User: Which surface of Glutaredoxin-1 does this nanobody cover?

The target: MTITIYGRDNCSYCKRAVELAKQLKGHGYGDYEYIDITSAGINKETLSNLVGKPVDTIPQIFIHGEHIGGYTEFAALVSTL

The starting nanobody: QVQLQESGGGSVQAGGSLRLSCVASGSSSPFIFMDWYRQAPGKQRELVAGIDVDGITLYGDFVKGRFTISRDNAKNTVYLQMDSLKPEDTAVYYCAAVKSPNPGDDYDYWGHGTQVTVSS

This is the structural model for those sequences.
């Protein structure tokens, strides 16, 4: 399964989400992909379209193309391992 | 006027131990995150360990059980116990904190760092 994180470098929750994704690699998940929204030119409207609903926070996490949520939802998922 | 001050760095032989402290001043309420980062020469800064307001911890994948983060709320202090140190742990270690969460914002406060040097 592929983990995709939309985030940016100056973001505490994004940095923590990357560490959570690294932990999942040893539990049947593949490498994570990090998309820096600033470099990619992704604003909040574009990110909301990618998610399929209004979002105004980062990070936003997808696993195998499915939107998991932000940091809180991702951390909860990781804690169930 | 919150300030973070790291201490406890120094030089140690491989296999040795160090305990870092980060004291927060100028705040009467707990931080959402109090985290340790490190930066080695020529490398990007990386998360070592973190602890949230509920005491839930997070460790960088390279830690592999060698480090333990803890906090003492009465002293506004977070600690990083580093055991089984390796030369690749040589870096400047920084304390960072989030007080008011705006998801997507960076840490609100950073310390000045403390040097850790591990010799072969």
């Amino acid at each position: 399964m592929t983990i995709t994180i939309y985030g940016r470098d100056n973001c505490s929750y994004c940095k923590r989400a990357v560490e959570l994704a690294k932990q999942l690699k040893g539990h049947g998940y593949g490498d994570y992909e990090y998309i820096d929204i600033t470099s990619a030119g992704i604003n909040k409207e574009t990110l909301s379209n990618l998610v399929g609903k209004p979002v105004d926070t980062i990070p936003q996490i997808f696993i195998h193309g499915e939107h998991i949520g932000g940091y809180t939802e991702f951390a909860a998922l990781v804690s169930t391992l | 006027q919150v300030q973070l001050q790291e201490s406890g760095g120094g030089s140690v032989q491989a296999g040795g131990s160090l305990r870092l402290s980060c004291v927060a001043s100028g705040s009467s309420s707990p931080f959402i995150f109090m985290d340790w980062y490190r930066q080695a020469p020529g490398k990007q800064r990386e998360l070592v360990a973190g602890i949230d307001v509920d005491g839930i911890t997070l460790y960088g994948d390279f830690v592999k059980g060698r480090f333990t983060i803890s906090r003492d709320n009465a002293k506004n202090t977070v600690y990083l116990q580093m055991d089984s140190l390796k030369p690749e742990d040589t870096a400047v270690y920084y304390c960072a904190a989030v007080k008011s969460p705006n998801p997507g914002d960076d840490y609100d406060y950073w310390g000045h760092g403390t040097q850790v040097t591990v010799s072969s």

Expert: It covers a helical face that includes target S12, Y13, K15, R16, E19 and Q23, plus adjoining loops around R8, N10 and T57. Nanobody positions are numbered sequentially along the chain, not by an antibody scheme. Every structure and outcome here is computed, and none is measured.

User: The first trial is F33L. In CDR1, F33 rests against target Y13 and R16. What happens?

Expert: Computed binding goes up sharply, and this becomes the incumbent, the design to beat. L33 touches the same residues, so the contacts alone don't explain the gain. A smaller, flexible hydrophobic side chain may fit there more comfortably.

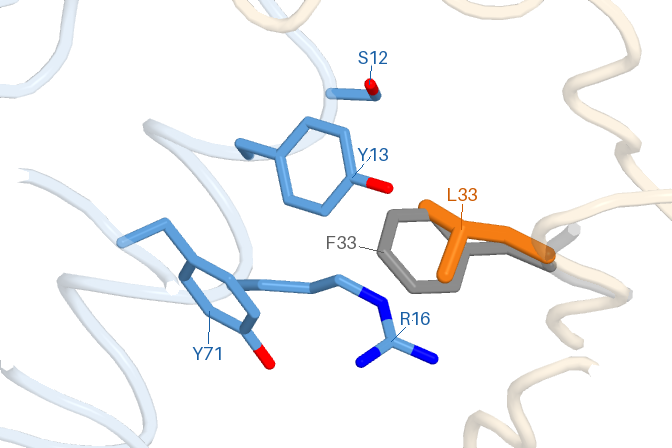
F33L beside target Y13 and R16, with the old side chain gray, the new one orange and target residues blue. In every panel, a dashed line is a polar contact in that particular model; some don't hold up in repeat predictions, and the text doesn't count them.

User: What about L33W/I51D? L33 meets target Y13 and R16, while I51 in CDR2 only grazes R16.

Expert: The pair is strongly disfavored by the calculation, and no reliable pose emerges. Tryptophan may be too bulky, or aspartate may disturb the nanobody's own packing; the trial cannot separate them.

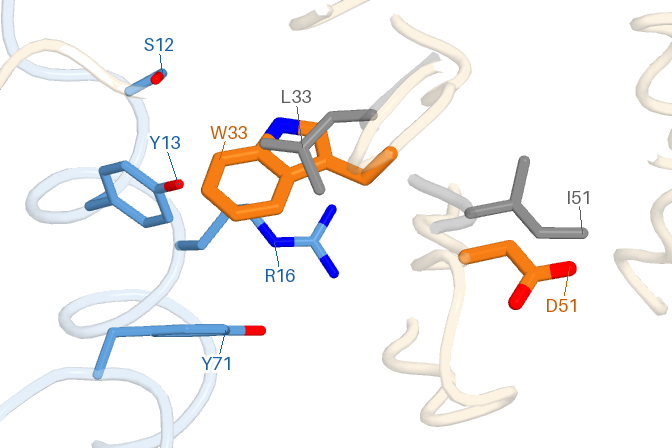
L33W/I51D with target S12, Y13, R16 and Y71.

User: D106 in CDR3 lies against target N10 and forms a salt bridge with K15. How does D106L fare?

Expert: It is far less likely to bind, by the model, which cannot place it with confidence. Leucine has no charge to pair with K15, a probable cause.

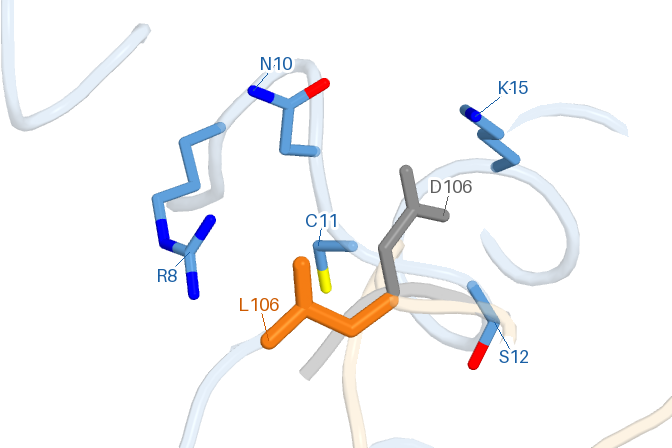
D106L laid onto the earlier pose, near target N10 and K15.

User: And L58V? This CDR2 leucine sits against target R16, E19 and L20.

Expert: Computed binding drops steeply, leaving no dependable pose. Valine is shorter and branches near the backbone, so it may fail to reach L20 and the nonpolar stems of R16 and E19.

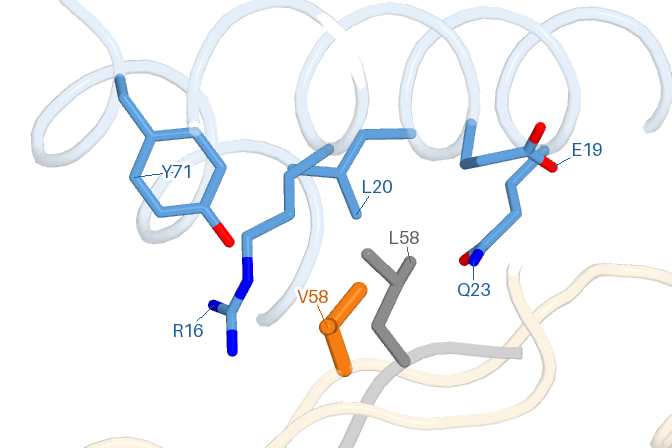
L58V with target R16, E19 and L20.

User: I32 in CDR1 just brushes target Y13. What does I32F do?

Expert: The calculation disfavors it. F32 does settle against Y13, but added contact need not be an improvement, and the contacts leave the loss unexplained.

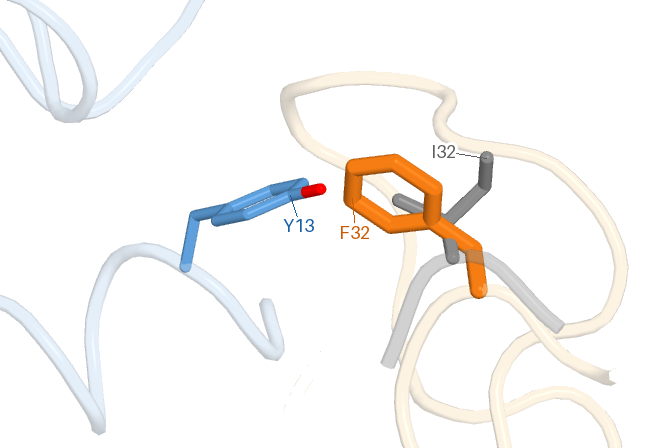
I32F next to target Y13.

User: How about I51V, where the isoleucine hardly meets target R16?

Expert: Computed binding is essentially unchanged, so I51 stays. Valine makes the same glancing contact, suggesting that the missing methyl group matters little.

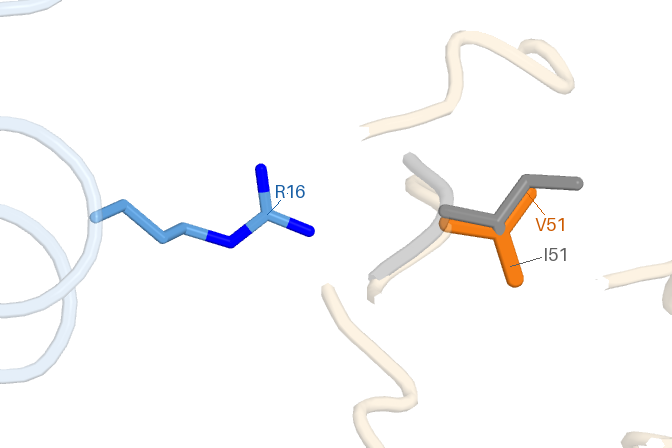
I51V near target R16.

User: Take G104A/Y107W in CDR3. The G104 backbone hydrogen-bonds to target R8, and Y107 leans on S12.

Expert: By the model, this variant is much less likely to bind, and its placement is uncertain. Alanine could restrict the loop or tryptophan could crowd the helix, but neither is tested alone.

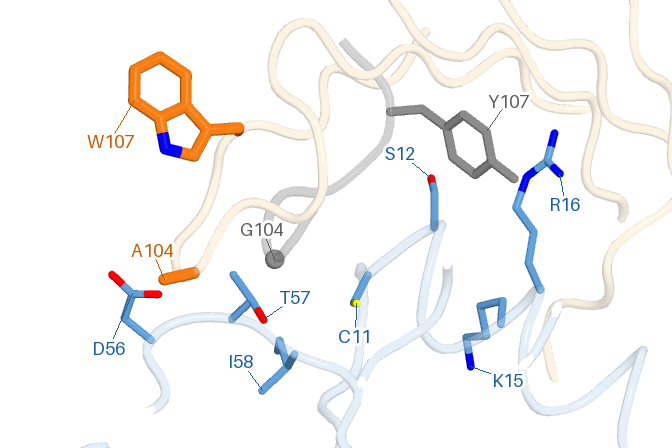
G104A/Y107W with target S12, K15, T57 and I58.

User: Y59 in CDR2 hydrogen-bonds through its backbone to target Q23. What comes of Y59R?

Expert: The calculation strongly disfavors it and gives no trustworthy pose. Arginine could make the same backbone bond, so that contact offers no explanation. Extra positive charge may be unwelcome opposite a helix bearing K15, R16 and K22.

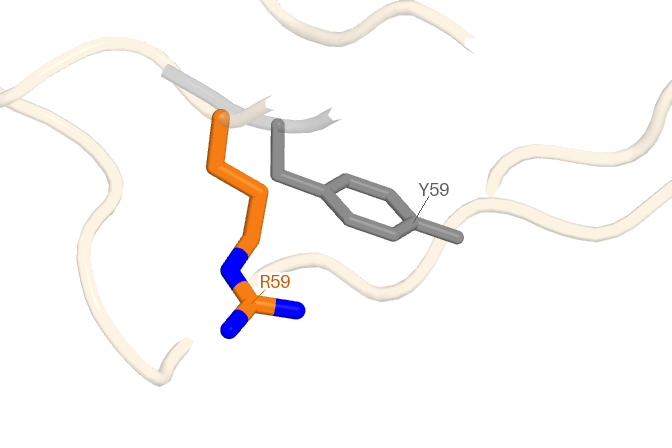
Y59R, with no target residue close enough to be drawn.

User: Consider L33F/D106N. L33 touches target Y13 and R16, and D106 touches N10 and pairs with K15.

Expert: Computed binding falls a long way, with no convincing pose. Restoring F33 undoes an earlier gain, and asparagine keeps roughly aspartate's shape without its charge. Both may contribute.

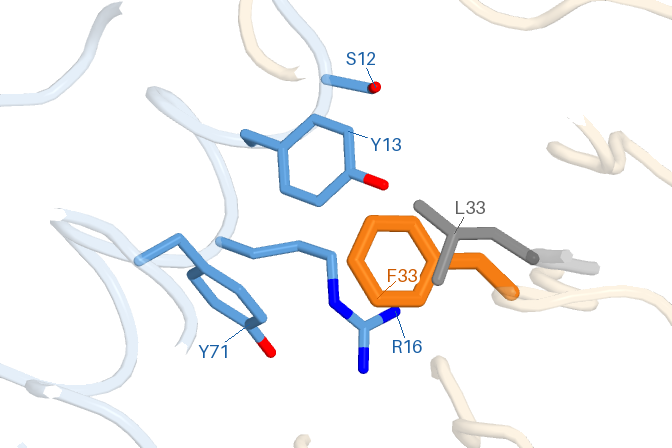
L33F with target S12, Y13, R16 and Y71.

User: What if that leucine beside target Y13 and R16 changes alone, as L33Q?

Expert: This is heavily disfavored by the calculation, and the pose becomes unreliable. Glutamine is similar in size but polar, so the site appears to need hydrophobic character as well as fit.

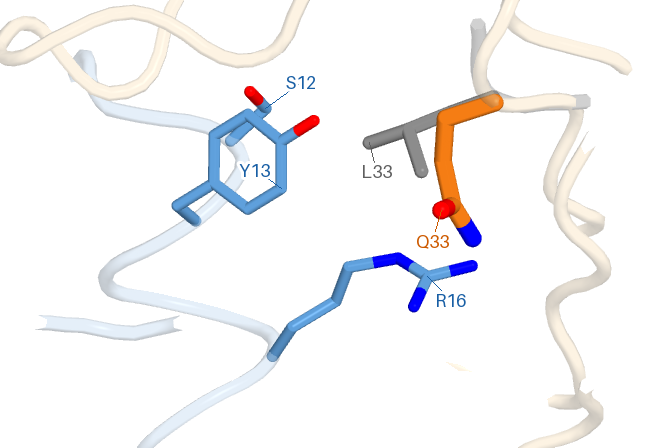
L33Q laid onto the earlier pose, beside target Y13 and R16.

User: And G104K, replacing the glycine whose backbone bonds to target R8?

Expert: Computed binding goes down. K104 finds no lasting partner, nanobody P103 loses target T57, and the salt bridge from D106 to K15 disappears. A long, positive side chain near R8 may unsettle the loop.

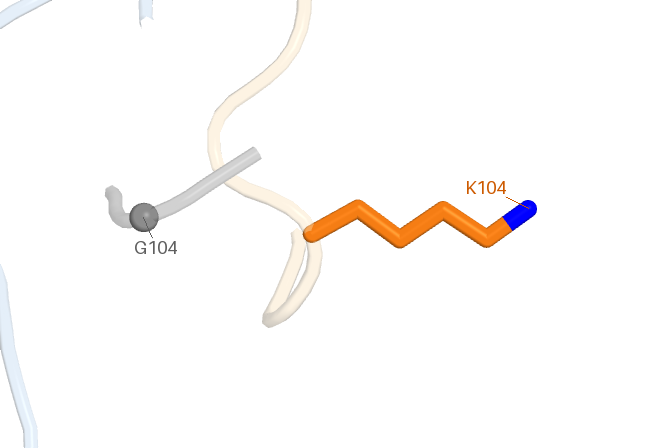
G104K, with the old binder laid onto the new pose and no target residue close enough to be drawn.

User: What does Y59D do to the position whose backbone meets target Q23?

Expert: The calculation shows no real preference, so Y59 is kept. D59 retains the backbone bond, although nanobody Y37 loses contact with target K15. The ring seems dispensable, and the contrast with arginine fits a charge effect.

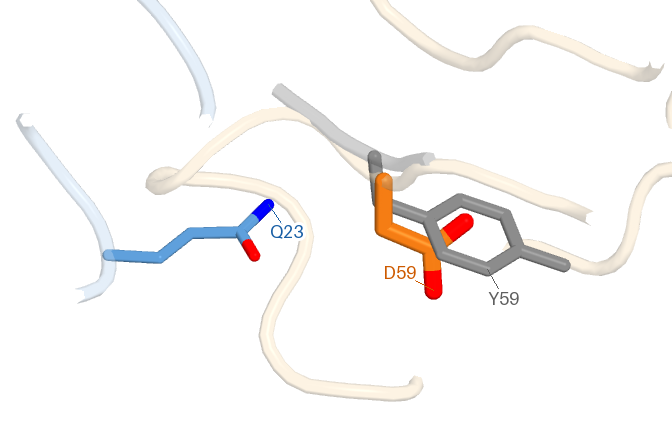
Y59D beside target Q23.

User: How does G104N compare with glycine and its backbone bond to target R8?

Expert: It is more likely to bind, by the model, and joins L33 in the incumbent. N104 keeps the R8 bond, hydrogen-bonds to the backbone of target D56 and I58, and nestles against T57 and I58, though nanobody Y37 again loses K15. A short amide seems well suited to this loop's exposed backbone.

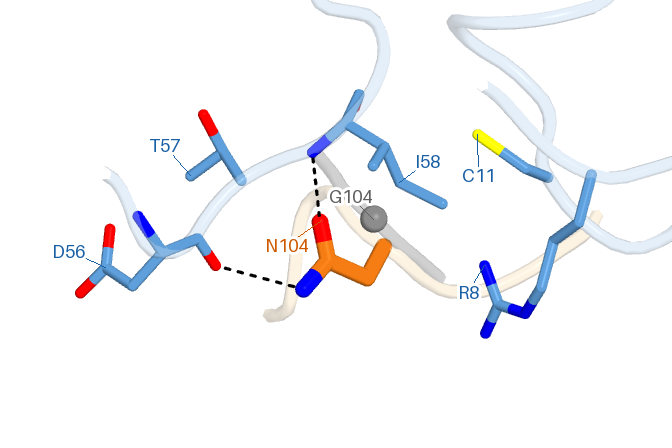
G104N with target R8, D56, T57 and I58.

User: What about D106S, replacing the aspartate that meets target N10 and K15?

Expert: Computed binding goes down markedly. S106 holds no stable contact and the pose shifts. Nanobody D105 now touches target Y13, but P103 leaves it, and the bonds from Y59 to Q23 and N104 to D56 are lost. Every replacement tried at 106 removes the charge, suggesting that the salt bridge anchors the pose.

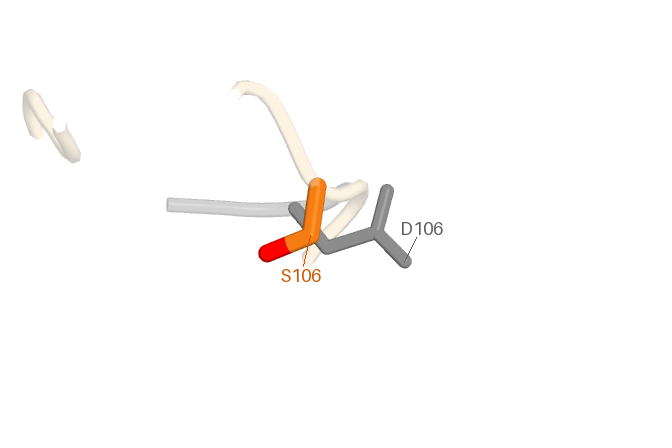
D106S, with the old binder laid onto the new pose and no target residue close enough to be drawn.

User: Now L58M/D105S. In the incumbent, L58 contacts target R16 and L20, and D105 in CDR3 makes backbone hydrogen bonds with S12.

Expert: The pair is favored by the calculation, and both mutations are carried forward. M58 spans R16, E19 and L20, S105 preserves the S12 bonds, and framework L47 gains contact with R16. Methionine's reach may suit the helix, while backbone bonds need no aspartate. Neither mutation can be credited alone.

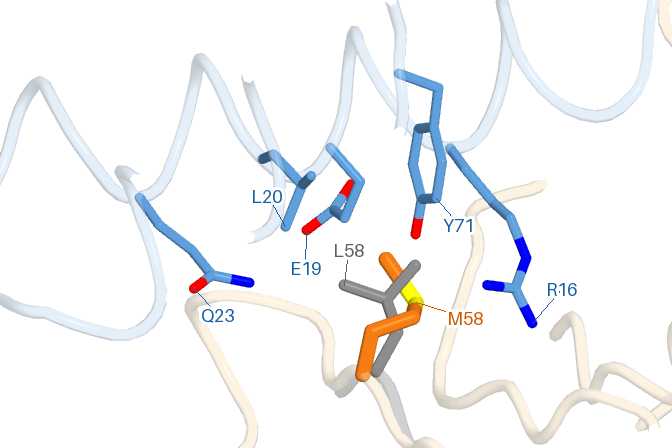
L58M with target R16, E19 and L20.

User: Y107 now lies along target S12 and K15. What happens with Y107H?

Expert: The model rates it much less likely to bind and finds no secure pose. The smaller, more polar ring may cover S12 and the stem of K15 poorly.

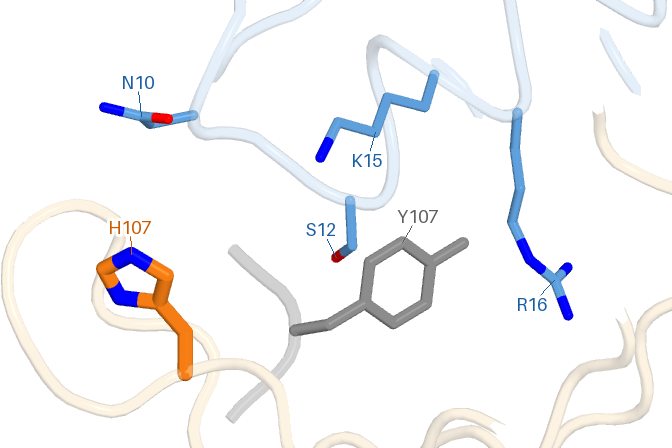
Y107H laid onto the earlier pose, near target S12 and K15.

User: And N104Y? The asparagine bonds to target R8, D56 and I58 and rests against T57 and I58.

Expert: Computed binding declines. Y104 touches R8 and I58 but loses those hydrogen bonds. Nanobody D106 switches its salt bridge from K15 to R8 and leaves C11, while P103 leaves T57. New contacts from Y37 to K15 and S105 to Y13 evidently don't compensate. The ring probably demands room that the amide does not.

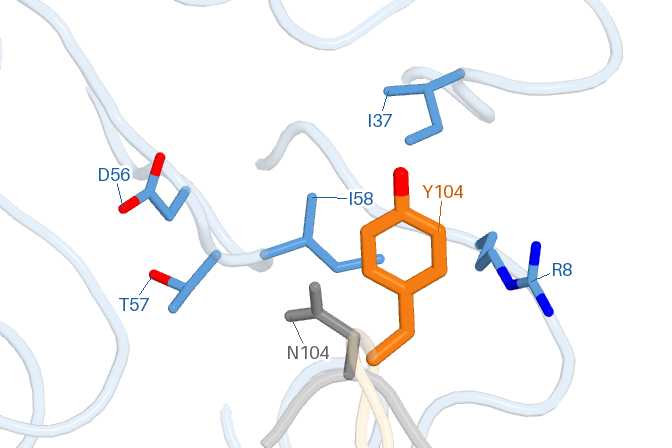
N104Y with target R8, D56, T57 and I58.

User: Which design comes out best overall?

Expert: The one carrying F33L/L58M/G104N/D105S. It is strongly favored over the start by the calculation, and its interface is predicted with confidence.

Its sequence: QVQLQESGGGSVQAGGSLRLSCVASGSSSPFILMDWYRQAPGKQRELVAGIDVDGITMYGDFVKGRFTISRDNAKNTVYLQMDSLKPEDTAVYYCAAVKSPNPNSDYDYWGHGTQVTVSS

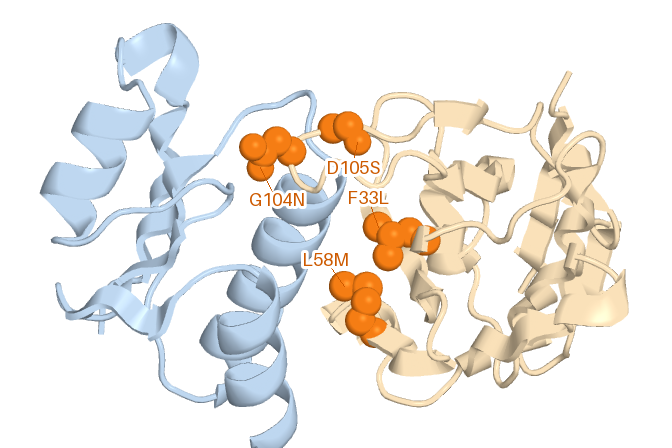
The final complex, with the target pale blue, the nanobody pale orange and side chains that differ from the start as orange spheres.

User: So what does this target want from a binder?

Expert: Along the helix, the predictions favor a medium hydrophobic side chain at nanobody position 33, leucine against target Y13 and R16, and one with reach at 58, methionine or leucine, across R16, E19 and L20. Nanobody D35 also forms a salt bridge with R16, though no trial tests it.

In CDR3, they favor asparagine at 104 for the backbone of target D56 and I58, aspartate at 106 for K15, and tyrosine at 107 over S12 and K15. Positions 59 and 105 bond through their backbones and appear to allow more choice.

The predictions argue against aromatic or polar residues at 33, phenylalanine at 32, valine at 58, added positive charge at 59 or 104, tyrosine at 104, histidine at 107, and losing the negative charge at 106.